Researcher: How does a minibinder grip an exposed strand edge where a tryptophan and small hydrophobic residues sit among arginines? That is the problem at this site on demethylmenaquinone methyltransferase from Thermobifida fusca.

The target is: MIRAELDKDPRDVAAMFDSIADRYDLLNRVLSLGRERYWRQATVAAVDAYSGELVLDLAAGTGTSSESFTRRGARVIACDFSFGMLRVGAERRGGASRKGVTVVAGDALHLPFADQTFDAVTISFGLRNVHDVDRALAELLRVTKVGGRLVICEFSHLPVQPLDRMLGWGMKIGLPWVARQFSDNPDAYAYLSESIAAWPDQAGLARKISAAGWSRVAWRNLTFGVVALHRAYRER

The starting binder, 68 residues long, is: PAELSYTANGKRKTMSVSEEDFSKALRKVKKYKEIGYMFKDLKTGETVYLVVIWDPKKNKVVDVRKVR

Modelled complex:
Amino acid sequence: MIRAELDKDPRDVAAMFDSIADRYDLLNRVLSLGRERYWRQATVAAVDAYSGELVLDLAAGTGTSSESFTRRGARVIACDFSFGMLRVGAERRGGASRKGVTVVAGDALHLPFADQTFDAVTISFGLRNVHDVDRALAELLRVTKVGGRLVICEFSHLPVQPLDRMLGWGMKIGLPWVARQFSDNPDAYAYLSESIAAWPDQAGLARKISAAGWSRVAWRNLTFGVVALHRAYRER
Amino acid sequence: PAELSYTANGKRKTMSVSEEDFSKALRKVKKYKEIGYMFKDLKTGETVYLVVIWDPKKNKVVDVRKVR
């Protein structure tokens, strides 16, 4: 039996991804209606990185999306907990440091970087999976220069109560129902639904960001609140 | 300083905010029509998280409310 929770065995994690990978990609296309590119463009615009700046892209997976922050000449360090994912991405790029992206294996709770290293730090669709979010936010602050910025792109909640309840109901019933039609592993889809539902709403995340020491916290909804984009600054 | 009026639990309240925060929030909401922003009350030190909504047809902010 496979559970995607405490002290994950790499074999258990790999099996979970295998069980949902193709179906998740299909569901993602259907549910997003191609919105992932829009969300990335909004994130890149919010990071607003230029030549001479250094960006940390945390939980970057293979690091392929990290290239989007290099378009105006910034350098990016793509950092992920999964060493295997970083190796695959580096091999595809022809090296660990190519196209302005350098890959580094790292723990979000103990980032392998000095204080005040980065002009900007960003994390997309990874923060909800970190077991100690408050510590991760503090580590991101530690490694950010004074005057630097944080950008978080993550699944969130719709701001209108009836619509948010409908989305939550659809996640609780629709995803498991779809999974039963195409897969014998409904637990993997239940984990996805539960992890999103347990995540704070937009203001709740803003309070966590502020409590960690970030300033000027602001957010906006993408796709009606399915995703929220938060930005904050290190002032001291 | 700027004065900001908002709705909390169905009641109107006011707070004093920095001109920088006021200007940044206004610029953002004109661009995106709906934003959330963390404001600090300059008189009390209290932090308040507000949703701000801009109506481009009326060319003004039409809703400012506290979120939980």

Modeller: It has to suit backbone, nonpolar surface and charge together. All structures and effects here are model predictions, untested by experiment. I identify target residues as such; the rest belong to the binder.

Researcher: The first candidate combines G36E, Y49W and R68E. G36 pairs backbones with target W219, Y49 rests against target A206, R207 and W219, and the R68 backbone hydrogen-bonds to target R207. Is binding impaired?

Modeller: Yes, predicted binding is severely impaired, and the start remains the current lead. No reliable pose emerges, and no single swap can be blamed.

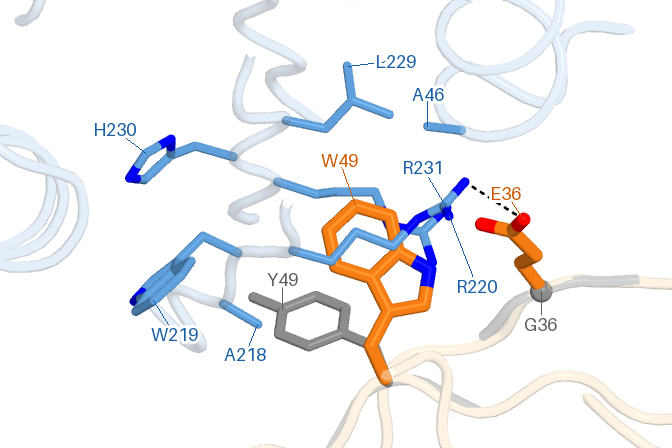
Y49W and G36E near target W219 and R220, with the old binder overlaid on the new pose, old side chains gray, new ones orange and target residues blue. Throughout, dashed lines are the polar contacts of just the one model drawn; the text follows the consensus of the predictions, so the two can differ.

Researcher: Take K24D, M38A and V51E. Helix residue K24 sits near target R216, strand residue M38 pairs with and leans on target V217, and V51 grazes target W219. Is this a gain in affinity?

Modeller: Yes, predicted affinity improves greatly, making this the current lead. D24 forms a salt bridge with target R216, which E20 gives up, while A38 and E51 keep the old contacts. Turning repulsion into attraction plausibly helps, though no swap is isolated.

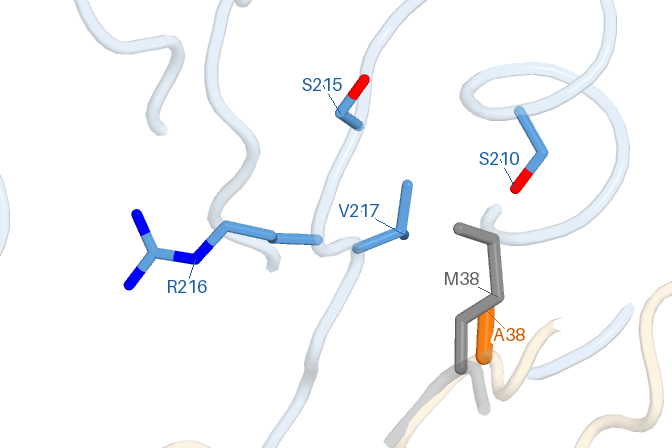
M38A beside target R216 and V217.

Researcher: Terminal R68 now bridges to target D201, besides its backbone bond to target R207. Which way does affinity move with R68D?

Modeller: Sharply downward, in the model. The backbone bond survives, but the bridge goes, Y49 and V67 leave target W219, and Y32 leaves target R220. Those losses probably outweigh a new bridge from D21 to target R216.

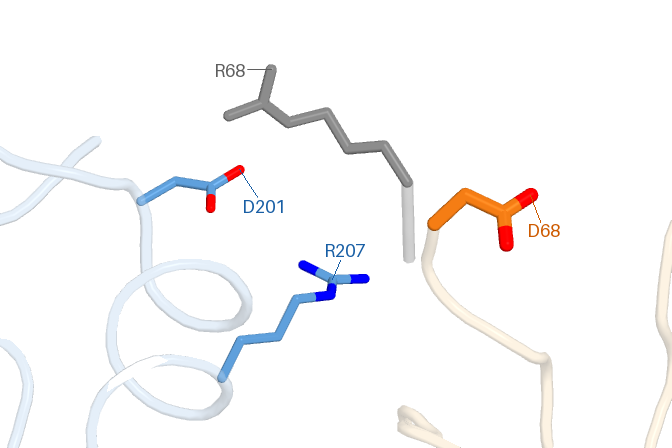
R68D with target D201 and R207.

Researcher: Helix residue R27 lies near the similarly charged target R216. Would R27Y be expected to raise or lower binding?

Modeller: Lower it slightly, most likely. Y27 finds no lasting contact and V67 slips off target W219, which may cancel any relief from repulsion.

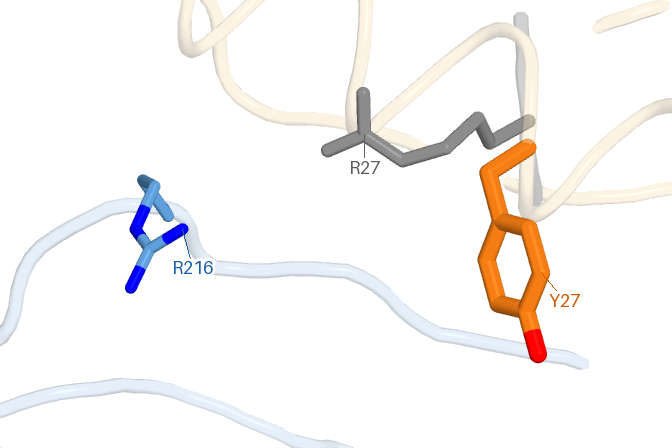
R27Y with target R216.

Researcher: G36 pairs backbones with target W219. Should G36W be considered a gain-of-binding variant?

Modeller: No, it is predicted to lose binding heavily. The binder has no dependable placement, suggesting that a side chain is hard to accommodate where the strands meet.

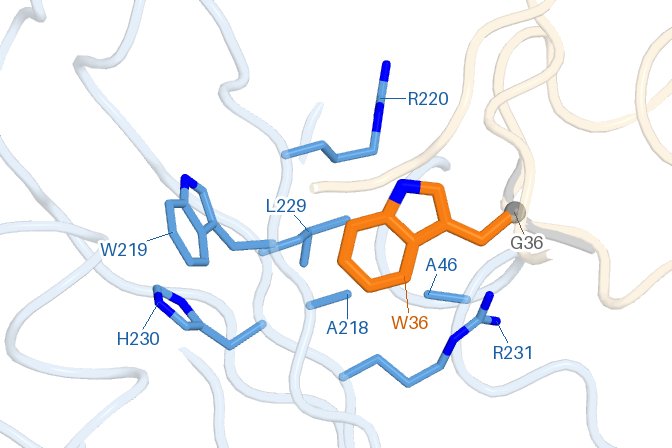
G36W near target A218, W219 and R220, with the old binder overlaid on the new pose.

Researcher: P1 has no lasting contact with the target. Is binding impaired by P1M?

Modeller: Yes, badly, by prediction. Y32 shifts from target R220 to target A46, K31 bridges to target D48, and A38 loses its packing against target V217. The contacts don't explain why this remote swap shifts the interface.

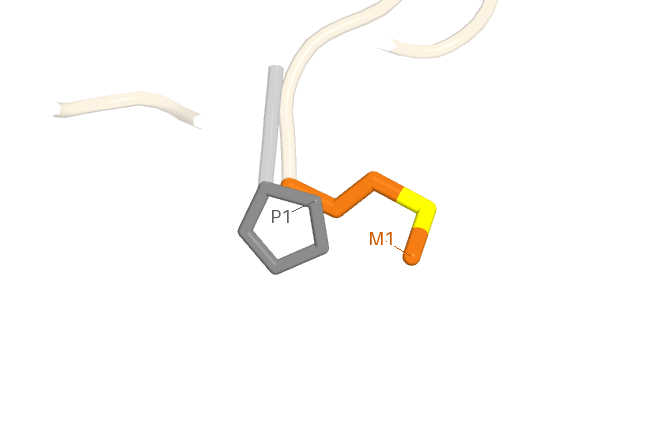
P1M, with no target residue close enough to draw.

Researcher: Helix residue Y32 lies against target R220. Is Y32D a gain-of-affinity swap?

Modeller: No, it reduces computed affinity. D32 bridges to target R231 instead, and V67 loses target W219. Aspartate may be too short to replace the ring's packing.

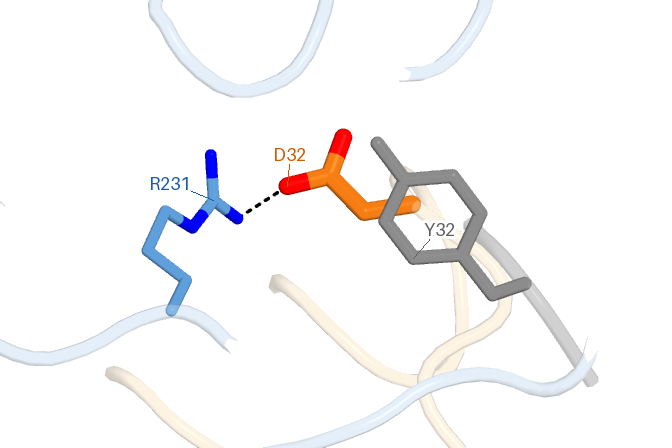
Y32D with target R231, the old binder overlaid on the new pose.

Researcher: Now R68D comes with S16D and K33G. Of the old residues, only R68 holds the target, at D201 and R207. Where does affinity move?

Modeller: Hardly anywhere in the prediction, so the current lead stays. D68 keeps the backbone bond, E20 bridges to target R216, and E34 hydrogen-bonds to target Q161. Neither D16 nor G33 makes steady contact, yet together they apparently offset the cost of R68D.

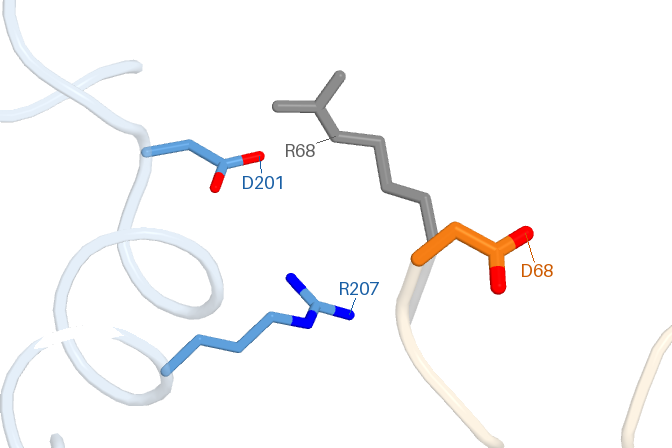
R68D with target D201 and R207.

Researcher: Would P1M, D41N and R68N raise or lower binding? Again, only R68 has steady partners, target D201 and R207.

Modeller: They are expected to lower it greatly. N68 keeps the backbone bond without the bridge, and Y49 and V67 lose target W219. P1M is harmful alone, so the asparagine's share is unclear.

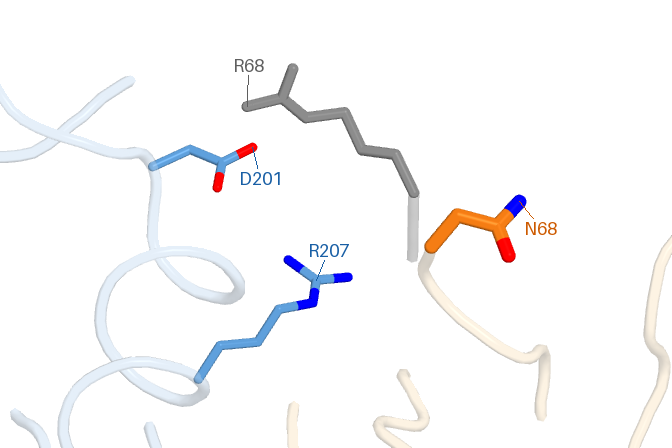
R68N with target D201 and R207.

Researcher: Consider G36W, A38L and Y49V. G36 and A38 pair with target W219 and V217, while Y49 covers target A206, R207 and W219 and hydrogen-bonds to target S210. Does this candidate gain binding?

Modeller: No, modelled binding falls steeply. The pairing persists, with W36 against target W219, R220 and N221, and L38 reaching target R207. But V49 touches only target A203 and W219, and V67 loses both. Added bulk seems a poor trade for the original fit.

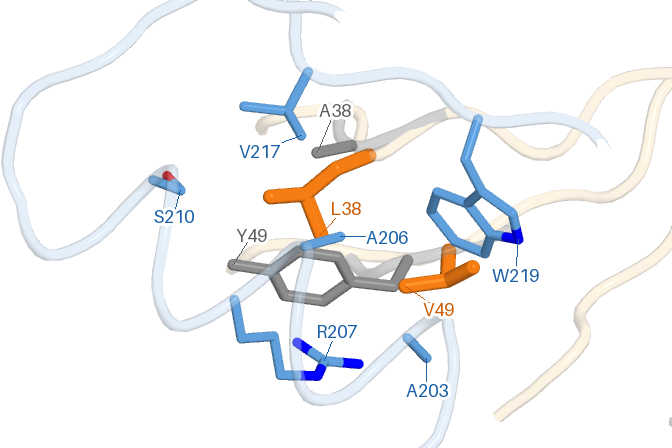
Y49V and A38L among target A203, R207, V217 and W219.

Researcher: I35 grazes target W219, V67 sits against target A203 and W219, and R68 holds target D201 and R207. Is binding impaired by I35Y, V67E and R68Y?

Modeller: Yes, the predicted loss is large. Both tyrosines find packing, including against target W219, but E67 has no steady partner and the bridge to target D201 disappears. Putting charge at a nonpolar contact may contribute.

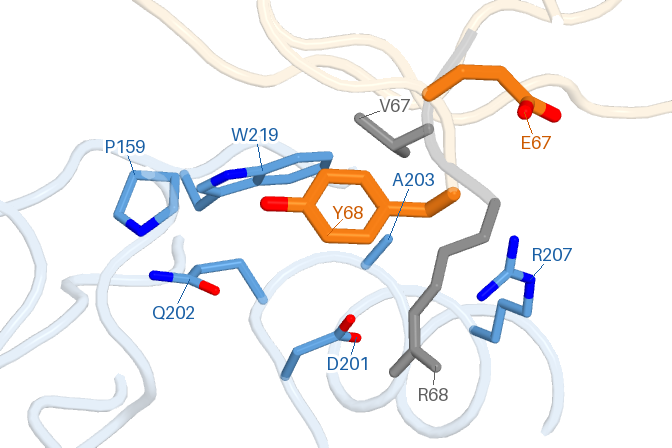
R68Y and V67E near target D201, A203, R207 and W219.

Researcher: Is G36D, a smaller replacement for the glycine paired with target W219, a gain-of-affinity swap?

Modeller: No, it greatly reduces predicted affinity and leaves no trustworthy pose. Acidic and aromatic replacements both fare poorly, so this position probably favors having no side chain.

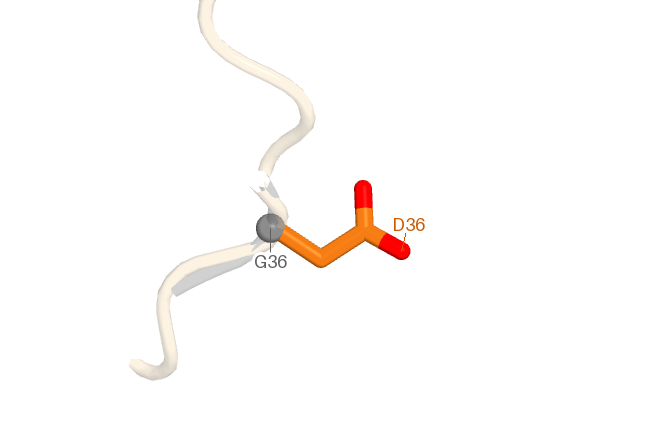
G36D, with the old binder overlaid on the new pose and no target residue close enough to draw.

Researcher: S5, K33 and K58 make no steady target contacts. Which way does affinity move with S5P, K33G and K58L?

Modeller: Downward, as computed. The replacements make none either, though A38 loses its packing against target V217. Proline might disturb the binder's first strand, but the contacts don't establish a cause.

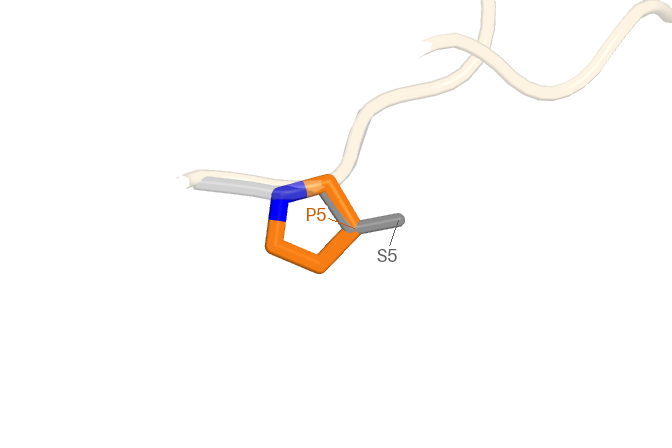
S5P, with no target residue close enough to draw.

Researcher: A38 pairs with target V217, Y49 spans the target's helix and W219, and E51 brushes that tryptophan. Would A38S, Y49F and E51K raise or lower binding?

Modeller: Neither; predicted binding is about unchanged. S38 adds a hydrogen bond to the backbone of target V217, and K51 has no lasting contact. F49 keeps the packing without the bond to target S210, so the tyrosine hydroxyl looks dispensable.

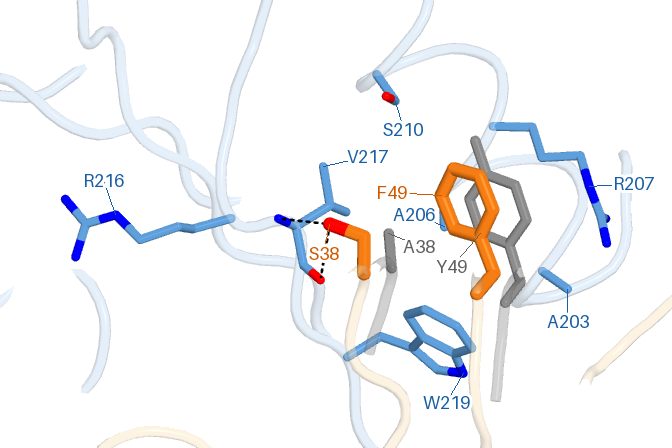
Y49F and A38S among target R207, S210, V217 and W219.

Researcher: Should T14V, F22Y and Y32F count as a gain of binding? Only Y32 has a steady partner, target R220.

Modeller: No, the model finds them roughly neutral. F32 still lies against that arginine, suggesting the ring suffices. V67 loses target W219 and R68 loses its bond to target R207, with little net effect.

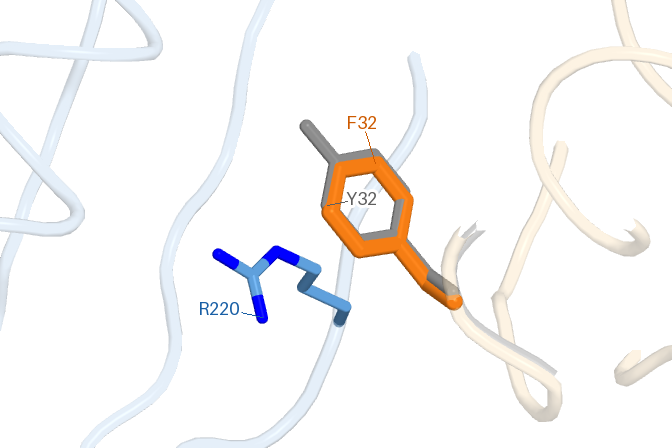
Y32F with target R220.

Researcher: Next come S16D, E20R and R68D. In the current lead, S16 and E20 lack steady contacts, while R68 holds target D201 and R207. Is binding impaired?

Modeller: Not at all; predicted binding is enhanced, and this becomes the current lead. R20 bridges to target E235 and lies against target R216 despite their like charges, while D68 bridges to target R207. These pairings plausibly help, although no swap earns sole credit. The effect of R68D seems to depend on its company.

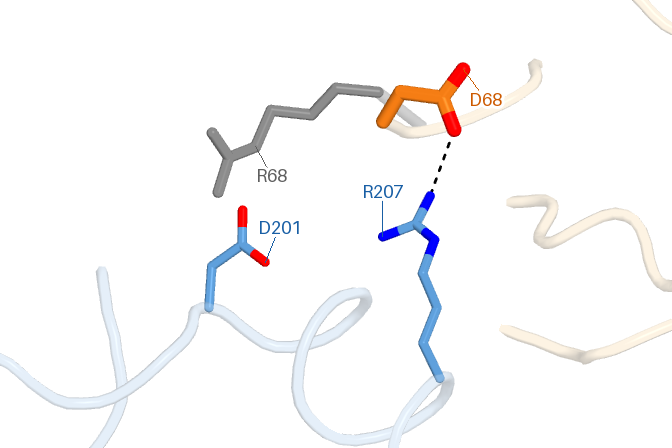
R68D with target D201 and R207.

Researcher: Y32 still rests on target R220. Does Y32E improve affinity?

Modeller: No, computed affinity is essentially unchanged, so tyrosine stays. E32 keeps the packing and adds a salt bridge to that arginine. Glutamate's extra length may preserve what aspartate loses, though the backgrounds differ.

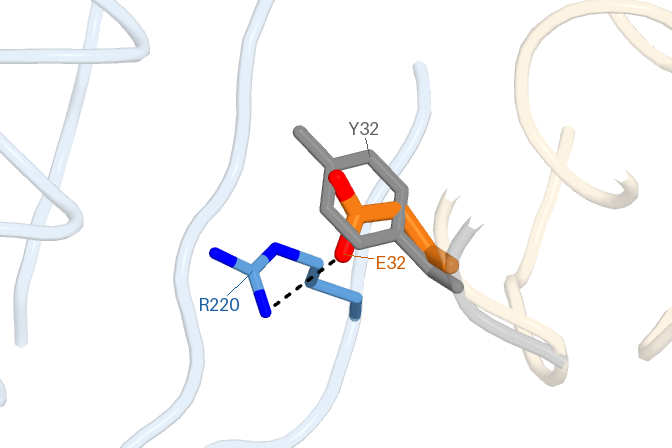
Y32E with target R220.

Researcher: D24 bridges to target R216, Y49 covers target A206, R207, S210 and W219, and E51 skims that tryptophan. Where does affinity move with D24E, Y49M and E51V?

Modeller: It stays about level in the model, and the current lead stands. E24 keeps the bridge, M49 keeps all those partners except target S210, and V51 remains marginal. Preserving the acid and the hydrophobic cover appears sufficient.

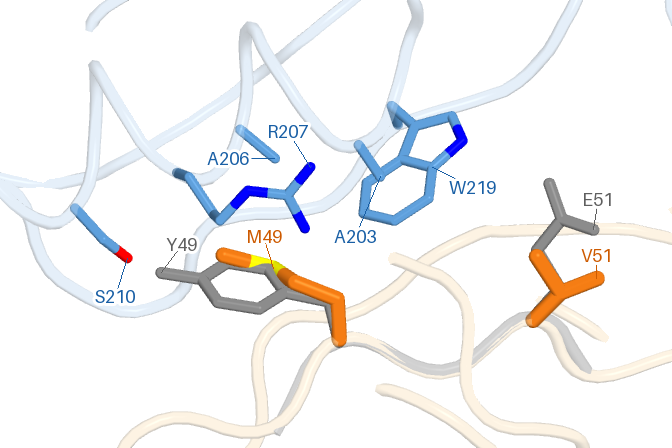
Y49M and E51V near target A206, R207, S210 and W219.

Researcher: Helix residue K28 sits near the positive charges of target R216 and R231. Would K28L raise or lower binding?

Modeller: It is expected to raise it slightly, making this the current lead. L28 only brushes target A218 and R231, while D24 gains a bridge to target R231. Relief of repulsion is a likelier reason than new packing.

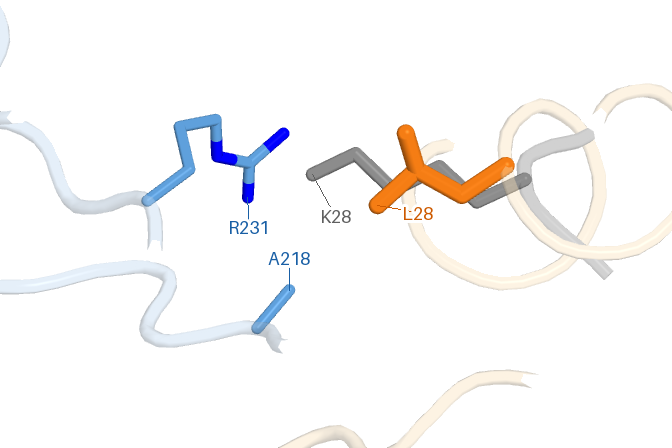
K28L with target A218 and R231.

Researcher: Which candidate ranks highest overall?

Modeller: The one carrying S16D, E20R, K24D, K28L, M38A, V51E and R68D. Its predicted binding is far better than the start's, and its interface is confidently modelled.

Its sequence is: PAELSYTANGKRKTMDVSERDFSDALRLVKKYKEIGYAFKDLKTGETVYLEVIWDPKKNKVVDVRKVD

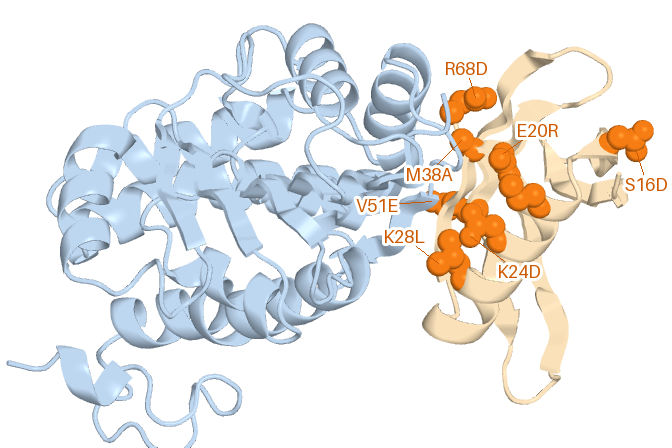
The whole final complex, with the target pale blue, the binder pale orange and side chains that differ from the start as orange spheres.

Researcher: So what does this target want from a binder?

Modeller: The predictions favor a strand paired with target V217 and W219, with glycine at binder position 36, a small residue such as alanine or serine at 38, and Y37 lying against target R216 and A218. They favor hydrophobic cover over the target's helix and W219, from V67 and from tyrosine, phenylalanine or methionine at 49. Position 32 suits a side chain long enough to lie along target R220.

On the binder's helix, they favor an acid at 24 facing target R216 and R231, leucine over lysine at 28 and, in the combination seen, arginine at 20 reaching target E235. Charge at 68 depends on context, and D68 has no steady contact in the final model. The predictions argue against a side chain at 36, aspartate at 32, methionine at 1 and, less certainly, charge at 67.